Designing a minibinder against a sigma24 homolog

How does a small protein hold on to a surface where greasy side chains lie among charged ones? Nonpolar groups gain from being hidden from water, while charges are costly to bury without a partner. That is the problem posed by this target, a specialized sigma subunit of DNA-directed RNA polymerase (a sigma24 homolog) from Pseudomonadota, whose largely helical site mixes leucines with arginines and acidic residues.

The target sequence is: MSVHDEQVLLTWLPRLRRYARALTSQREDADDLVQETLERAWTKASHWSQITDMRAWLFSIMHNLYIDRVRRPGVTTVEWQEGEDASVATPSTSRLELFDLQDALRHLSAEQREVVLLIGLEGMTYAEVAQTLGIPTGTVMSRLARGRERLRSLMEGSTPPVRMKVVK

The starting binder, 64 residues long, is: METSDERLLRRLLRIRAILIERISASDGEEDDEDDEELDEDQLIAKKIVVTILIDDIIERMRRQ

Predicted structure:
């Protein structure tokens, strides 16, 4: 392996980390996902000359690792943790708004969350997402539409506390 | 009278303003350890999601 190969992976590291951080609840889980993604890509470094789209390839590796973790029974933390957080800690108004947004993001399926983030955060086209995730373009479009609708519904239904009813 | 779509849009714009302010406050400095849910990567991701929602609701209102 050459120093040039290492530098290629390091160029992508910040974007992979940002995406992994957005996919996971815990920073440690995001760091693990990034590290394993880089390890998998490094193992295949002899094939890099055959890769026409390094971004799509690296993100597809991370996608496969993420889905494998989500599918493991009893080991993976997933959006399914409804019993986890009836947390009603009520900090400042701006903090309440961020909590509501965070809670809405938690309720997306893993598949919906990936499509939303690949399009929004990475700026991929529908075709690029389809290639990266190994799914049809129509599935990308439907997951995006459902993800947006779910988020909108959750944010609409999460009205501020009674404080709005009587304002002086 | 404000519609529910208009109310949600105003809320999303406020949330985005909060996120922009927090991102600017952390610019060039450390990851803030006071709250792991608010590190710079998470704030940027949340801002992107809010922007997607803002665009979606504006388009929905335009079609109505």
């Amino acid at each position: 392996m050459s120093v040039h190969d290492e530098q290629v992976l390091l160029t992508w590291l910040p974007r992979l980390r940002r995406y992994a951080r957005a996919l996971t609840s815990q920073r440690e889980d995001a760091d693990d996902l990034v590290q394993e993604t880089l390890e998998r890509a490094w193992t295949k470094a002899s094939h890099w000359s055959q890769i026409t789209d390094m971004r799509a390839w690296l993100f597809s590796i991370m996608h496969n690792l993420y889905i494998d973790r989500v599918r493991r029974p009893g080991v993976t933390t997933v959006e399914w943790q409804e019993g986890e957080d009836a947390s009603v800690a009520t900090p400042s108004t701006s903090r309440l708004e961020l909590f509501d947004l965070q809670d809405a993001l938690r309720h997306l399926s893993a598949e919906q969350r990936e499509v939303v983030l690949l399009i929004g955060l990475e700026g991929m086209t529908y075709a690029e997402v389809a290639q990266t995730l190994g799914i049809p373009t129509g599935t990308v479009m439907s997951r995006l539409a459902r993800g947006r609708e779910r988020l909108r519904s959750l944010m609409e239904g999460s009205t501020p506390p009674v404080r709005m009813k009587v304002v002086k | 009278m404000e519609t529910s779509d208009e109310r949600l849009l105003r809320r999303l714009l406020r949330i985005r303003a909060i996120l922009i302010e927090r991102i600017s406050a952390s610019d060039g400095e450390e990851d803030d350890e006071d709250d792991e849910e608010l590190d710079e990567d998470q704030l940027i991701a949340k801002k992107i999601v809010v922007t997607i929602l803002i665009d979606d609701i504006i388009e929905r209102m335009r079609r109505q």

None of these binders has been made or tested, so all structures and binding effects are predictions.

The starting binder meets the target with two helices and the acidic loop between them. Its first helix runs past the target's Glu156, Glu97 and Leu98, while its second reaches from the target's Arg21 across Leu101 and Leu105 to Arg152. Each step edits the best design so far and is compared with it.

1. Problem: Which direction does predicted binding move with Ile18Met and Leu19Met? Solution: Sharply downward. In the binder's first helix, Ile18 rests against the target's Ser94 and Leu98, and Leu19 also meets Leu98. With both methionines, the binder cannot be placed reliably. Methionine is nonpolar but unbranched and flexible, so shape may matter here as well as greasiness, although neither edit can be blamed alone. The starting design stays.

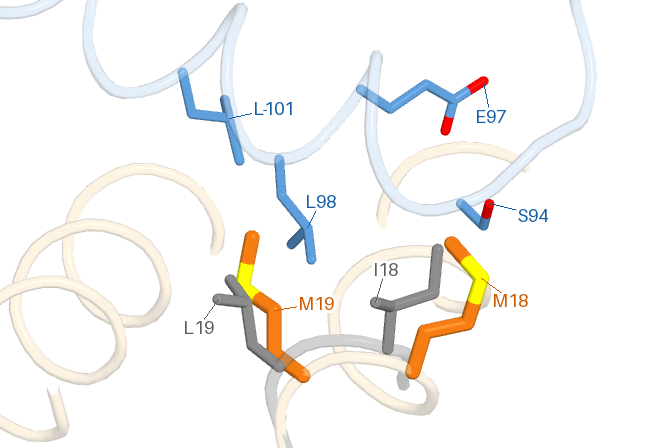
Ile18Met and Leu19Met beside the target's Ser94, Glu97, Leu98 and Leu101, with old side chains gray, new ones orange and target residues blue. Throughout, dashed lines are the polar contacts of just the one model drawn; a bond that most other predictions lack is treated as absent in the text.

2. Problem: Would Arg22Lys and Val49Met make the binder better? Solution: Probably not; it looks worse in the prediction. Arg22, in the binder's first helix, only grazes the target's Ser94 and Leu98, while Val49, in the second, sits against the target's Leu105. The edited complex has no dependable arrangement to inspect. Lysine preserves the charge, which makes crowding by the longer methionine a plausible but unproven cause. Both edits are dropped.

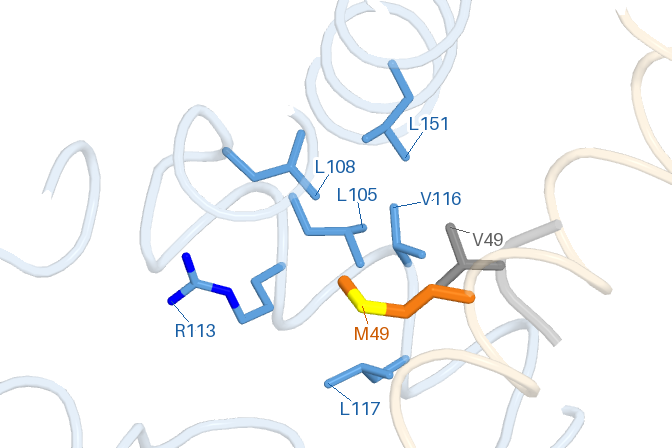
Val49Met among target residues including Leu105, Val116, Leu117 and Leu151.

3. Problem: How would binding to the target shift if the binder took on Arg60Tyr? Solution: It is predicted to weaken. Arg60, late in the binder's second helix, lies against the target's Arg152 although both are positive. Tyrosine would remove that repulsion, yet the binder's placement becomes uncertain. The contacts do not explain the loss, and Arg60 stays.

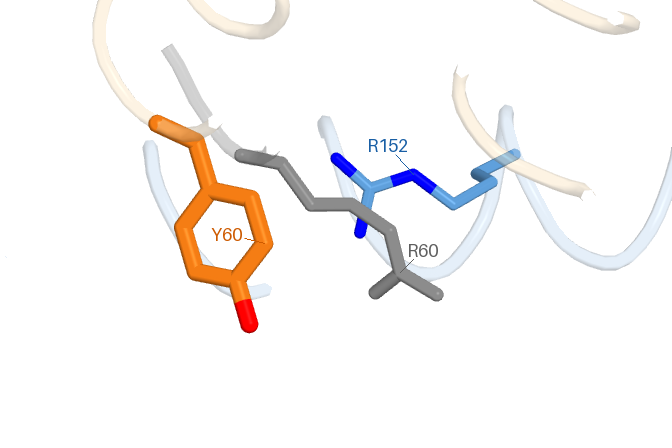
Arg60Tyr next to the target's Arg152.

4. Problem: Which way does computed binding move with Ile18Arg? Solution: Far downward. The binder's Ile18 covers the target's Ser94 and Leu98, and with arginine there, no trustworthy bound arrangement emerges. Because this edit comes alone, the loss belongs to position 18. A long, charged side chain probably suits the spot poorly, since lying against leucine would cost it surrounding water. Isoleucine is kept.

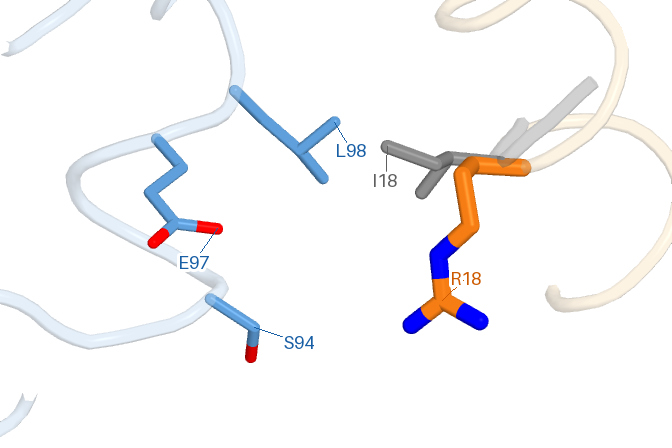
Ile18Arg with the target's Ser94, Glu97 and Leu98.

5. Problem: Would Arg14Tyr and Lys46Tyr improve the binder? Solution: Probably, yes; predicted binding strengthens. In the first helix, position 14 trades a salt bridge with the target's Glu97 for packing against that same residue. In the second, Tyr46 keeps lysine's contacts with the target's Leu101 and Gln102, reaches Leu105 and forms a hydrogen bond to Gln102. Elsewhere, the binder's Asp39 and Gln42 add contacts with the target's Arg21, and Ile44 meets the target's Arg18. Broader packing may explain the gain, though the tyrosines' contributions cannot be separated. Both are carried forward.

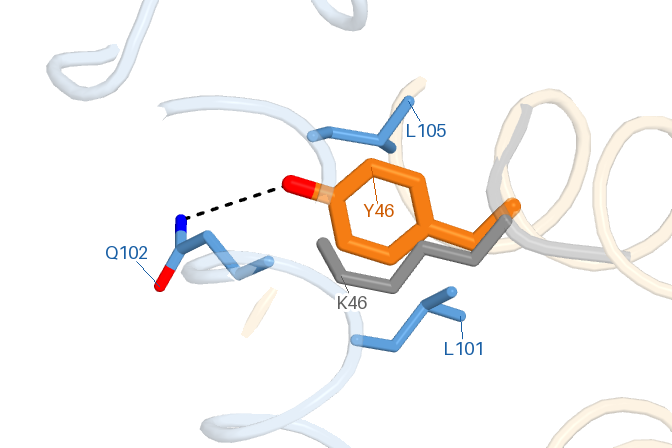
Lys46Tyr beside the target's Leu101, Gln102 and Leu105.

6. Problem: How would binding shift with Tyr46Leu? Solution: It is expected to strengthen. Leucine still touches the target's Leu101 and Gln102, but gives up Leu105 and the hydrogen bond. The binder's Leu38 gains the target's Phe99 and its Leu53 gains the target's Arg152, while its Ala45 leaves the target's Ala22. A compact nonpolar side chain may let the helix settle better, and the hydrogen bond appears dispensable. Leu46 joins the best design so far.

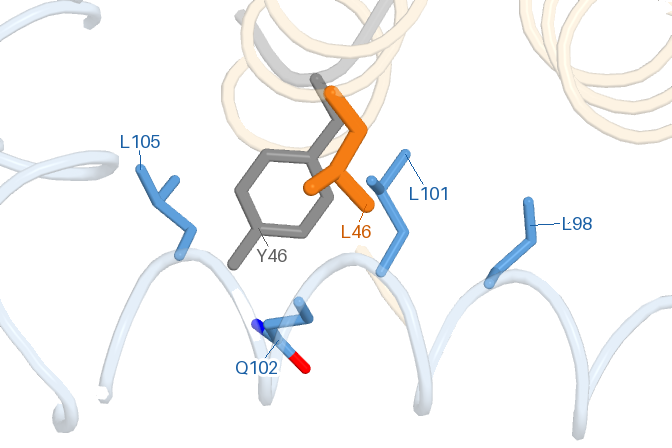
Tyr46Leu with the target's Leu98, Leu101, Gln102 and Leu105.

7. Problem: Which direction does predicted binding move with Val50Ala? Solution: Nowhere; it stays about flat. Val50, in the binder's second helix, leans on the target's Leu101, which the shorter alanine hardly reaches. That contact seems to contribute little, perhaps because the binder's Leu46 also covers Leu101. With nothing gained, valine remains.

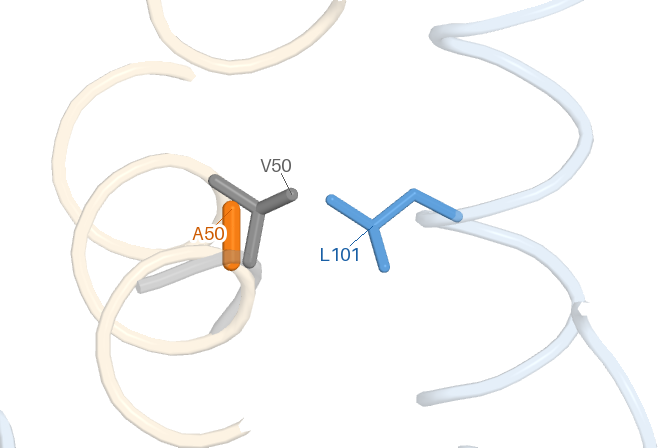
Val50Ala near the target's Leu101.

8. Problem: Would Asp5Glu make the binder better? Solution: Probably not; modelled binding looks unchanged. Asp5, early in the binder's first helix, sits near the target's Glu156, another negative charge. Glutamate keeps the charge and makes no lasting contact with the target. The original repulsion may be too weak for its removal to matter, so Asp5 stays.

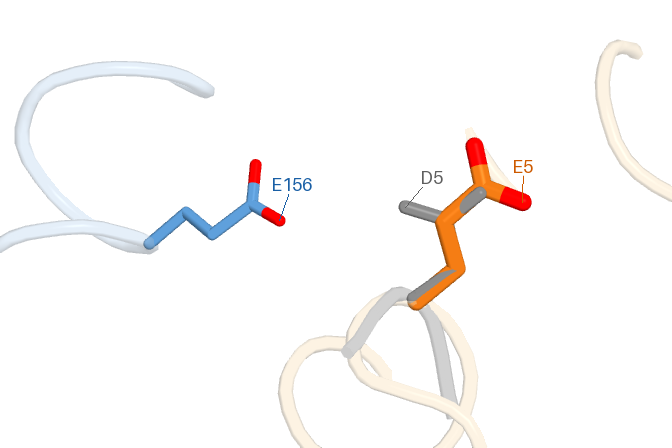
Asp5Glu near the target's Glu156.

9. Problem: How would binding shift if the binder took on Ile18Ala, Asp32Pro and Glu37Ile? Solution: It is predicted to hold about steady. Alanine largely withdraws from the target's Ser94 and Leu98. In the loop, position 32 has no stable contact before or after, while Ile37 finds the target's Phe99 where glutamate has no firm partner in this design. The binder's Ile57 also meets the target's Arg152. Gains may offset a loss, or all these changes may be minor. None is kept.

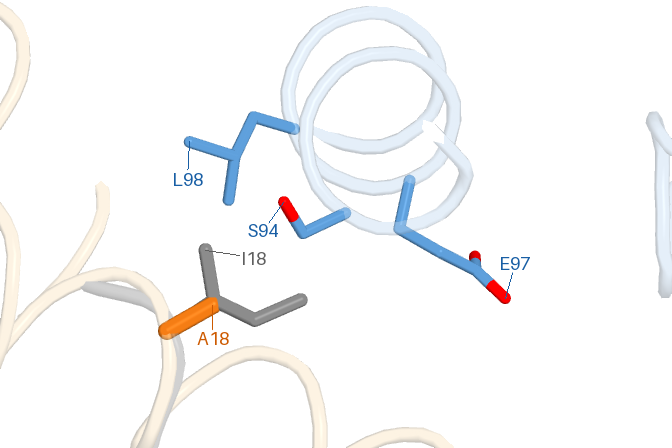
Ile18Ala beside the target's Ser94, Glu97 and Leu98.

10. Problem: Which way does modelled binding move with Leu19Arg and Ile48Tyr? Solution: Steeply downward. Arginine loses leucine's contact with the target's Leu98, while tyrosine, in the second helix, lies on the target's Gly120 and Leu121 as isoleucine does. New contacts appear with the target's Thr93, Leu98 and Val116, but the binder's Leu53 parts from the target's Arg152. Lost nonpolar packing at position 19, excess bulk at 48, or both could be responsible. The pair is discarded.

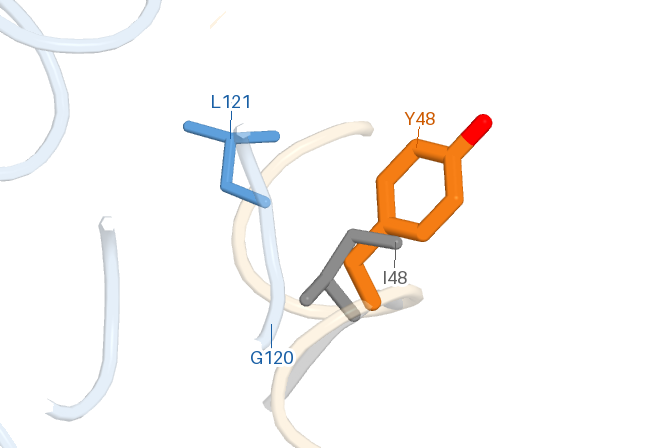
Ile48Tyr against the target's Gly120 and Leu121.

11. Problem: Would Gln42Trp, Ile44Trp and Val49Leu improve the binder? Solution: Probably not; the prediction is far worse. All three enlarge side chains on the second helix. Trp42 gives up glutamine's hydrogen bond to the target's Arg21 and spreads over Arg21, Ala22, Gln102 and Leu105. Trp44 stays on the target's Arg18, and Leu49 touches the target's Leu101 and Leu151 as well as Leu105. Meanwhile, the binder's Leu38 loses the target's Leu98 and Phe99, and its Leu53 loses the target's Arg152. Added bulk may win local contacts while prying other regions apart. These edits are dropped.

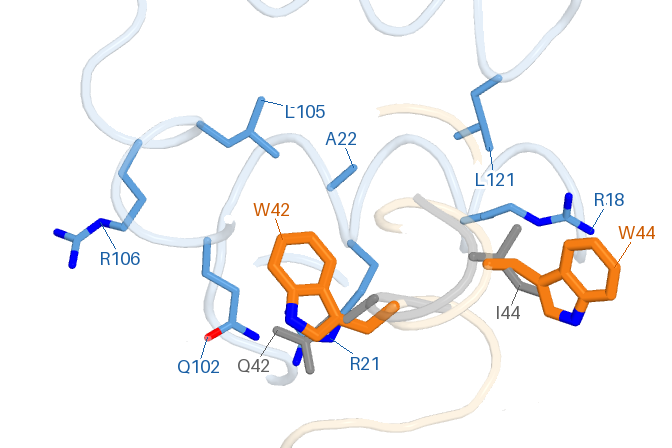
Gln42Trp and Ile44Trp among target residues including Arg18, Arg21, Ala22, Gln102 and Leu105.

12. Problem: How would binding shift with Leu38Phe, Ala45Ile and Ile48Gly? Solution: It is predicted to strengthen. In the loop, Phe38 keeps the target's Leu98 and Phe99 and adds Arg95. In the second helix, Ile45 extends alanine's contact with the target's Leu121 to Arg18, Arg21 and Ala22, while Gly48 nearly lets go of the target's Gly120 and Leu121. The binder's Asp35 and Asp41 gain salt bridges to the target's Arg95 and Arg21 respectively, although its Gln42 loses hold of Arg21. Shrinking position 48 may make room for growth at 45, one helical turn away, but no edit is isolated. All three enter the best design so far.

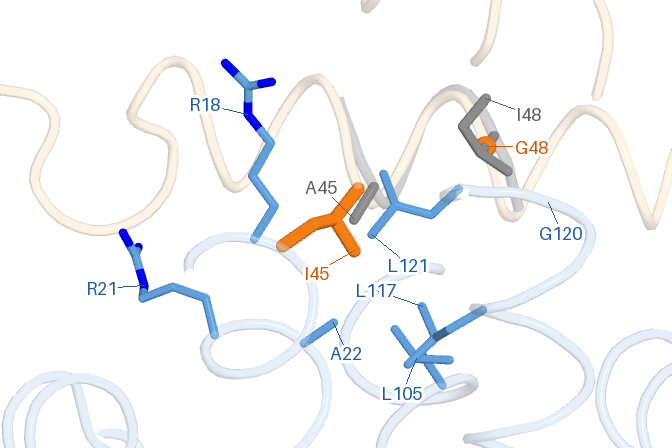
Ala45Ile and Ile48Gly with target residues including Arg18, Arg21, Ala22, Gly120 and Leu121.

13. Problem: Which direction does computed binding move with Glu21Arg, Arg22Ser and Ile52Leu? Solution: It stays roughly level. The binder's position 21 has no settled partner either way, and serine at 22 removes a positive charge near the target's Arg95. In the second helix, Leu52 keeps the target's Arg148 but exchanges Ile119 and Gly120 for Val116 and Leu144. This may be an even trade of nonpolar contacts. No edit is retained.

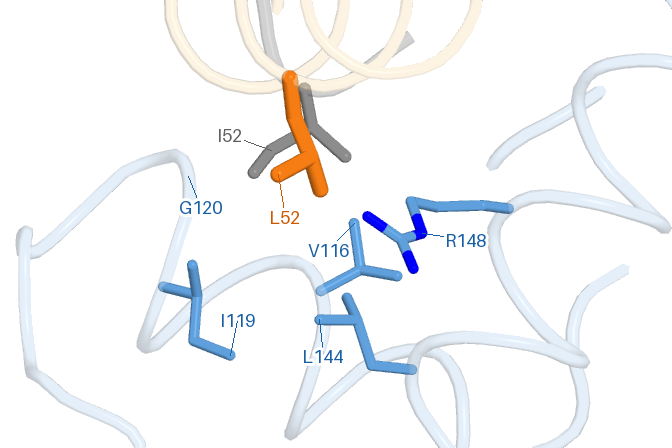
Ile52Leu among the target's Val116, Ile119, Gly120, Leu144 and Arg148.

14. Problem: Would Glu21Arg alone make the binder better? Solution: Probably not; predicted binding looks unchanged. Neither side chain at this first-helix position engages the target steadily, which likely explains why reversing the charge matters so little. The binder's Gln42 regains contact with the target's Arg21, to no evident benefit. Glutamate stays.

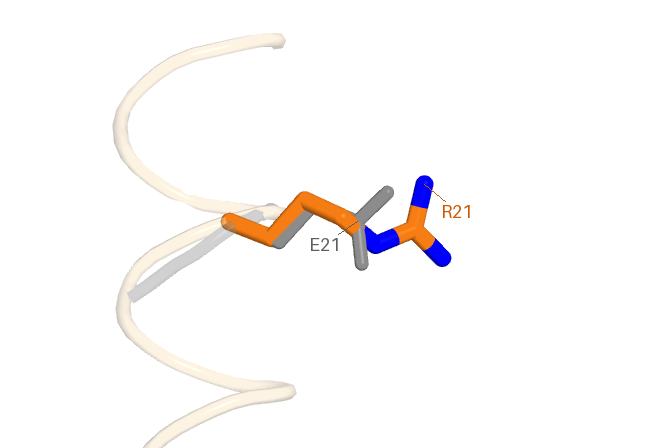
Glu21Arg on the binder, with no target residue close enough to be drawn.

15. Problem: How would binding shift if the binder took on Glu37Ala? Solution: It is not expected to shift. In the best design so far, this loop glutamate touches the target's Phe99 and forms a hydrogen bond to Gln102. Alanine does neither, and the binder's Asp35 and Phe38 also lose the target's Arg95. These contacts may be worth little because water competes for the polar groups involved. The edit is set aside.

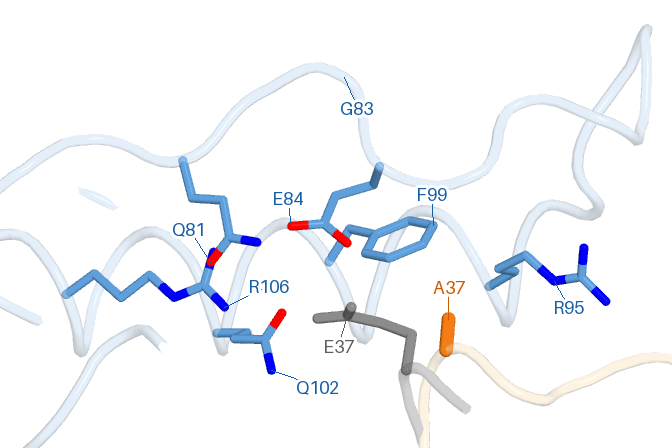
Glu37Ala with target residues including Arg95, Phe99, Gln102 and Arg106.

16. Problem: Which way does predicted binding move with Ser4Arg, Asp27Glu and Ile52Leu? Solution: Essentially nowhere. In the binder's first helix, Arg4 lies against the target's Glu156, which serine only brushes. Loop position 27 has no steady partner in either form. Leu52 again keeps the target's Arg148 and swaps Ile119 and Gly120 for Val116, while the binder's Arg22 meets the target's Leu98. The new contacts bring no apparent net advantage, and the edits are left out.

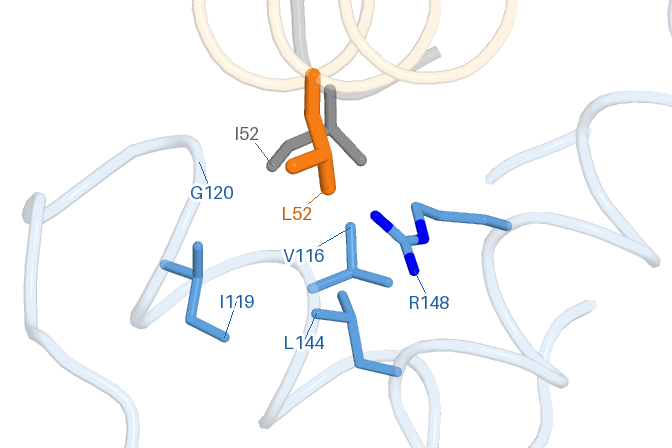
Ile52Leu beside the target's Val116, Ile119, Gly120, Leu144 and Arg148.

The best design overall comes from step 12. It carries Arg14Tyr, Leu38Phe, Ala45Ile, Lys46Leu and Ile48Gly, and is predicted to bind far better than the start, with a confidently modelled interface.

Its sequence is: METSDERLLRRLLYIRAILIERISASDGEEDDEDDEEFDEDQLIILKGVVTILIDDIIERMRRQ

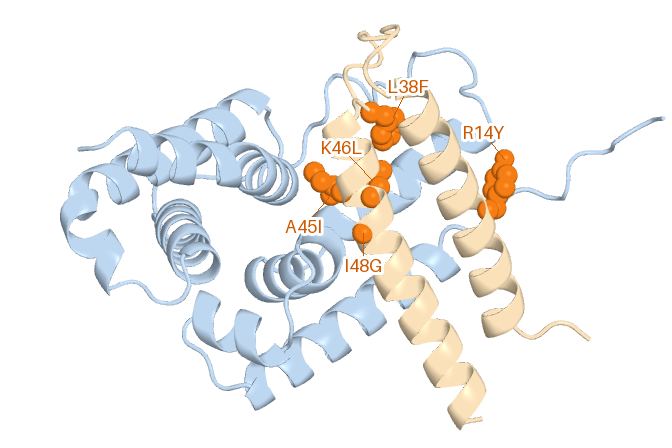
The whole final complex, with the target pale blue, the binder pale orange and side chains that differ from the start as orange spheres.

What does this target want from a binder? The predictions favor a nonpolar core of well-fitted side chains. The binder's Ile18, Leu19 and Phe38 gather around the target's Leu98, with its Tyr14 on the neighboring Glu97. Along the binder's second helix, Ile45, Leu46, Val49, Ile52 and Leu53 cover target leucines and arginine side chains. Leucine is directly favored over tyrosine at 46, whereas Tyr14, Phe38, Ile45 and Gly48 are supported only as parts of combined edits.

Around that core, the favored model pairs opposite charges. The binder's Asp39, Asp41 and Asp56 meet target arginines, and its Arg11 meets the target's Glu97 and Asp100, although no step tests these positions. The binder's Arg60 is preferred to tyrosine despite its positive neighbor, while the single edits at binder positions 5, 21, 37 and 50 make little predicted difference.

The predictions argue against arginine at binder position 18. Less directly, they discourage methionine at 18, methionine or arginine at 19, larger residues at 49, and big aromatic rings at 42, 44 and 48. Extra contacts alone do not ensure stronger predicted binding, so a larger side chain is best judged by what happens across the whole interface.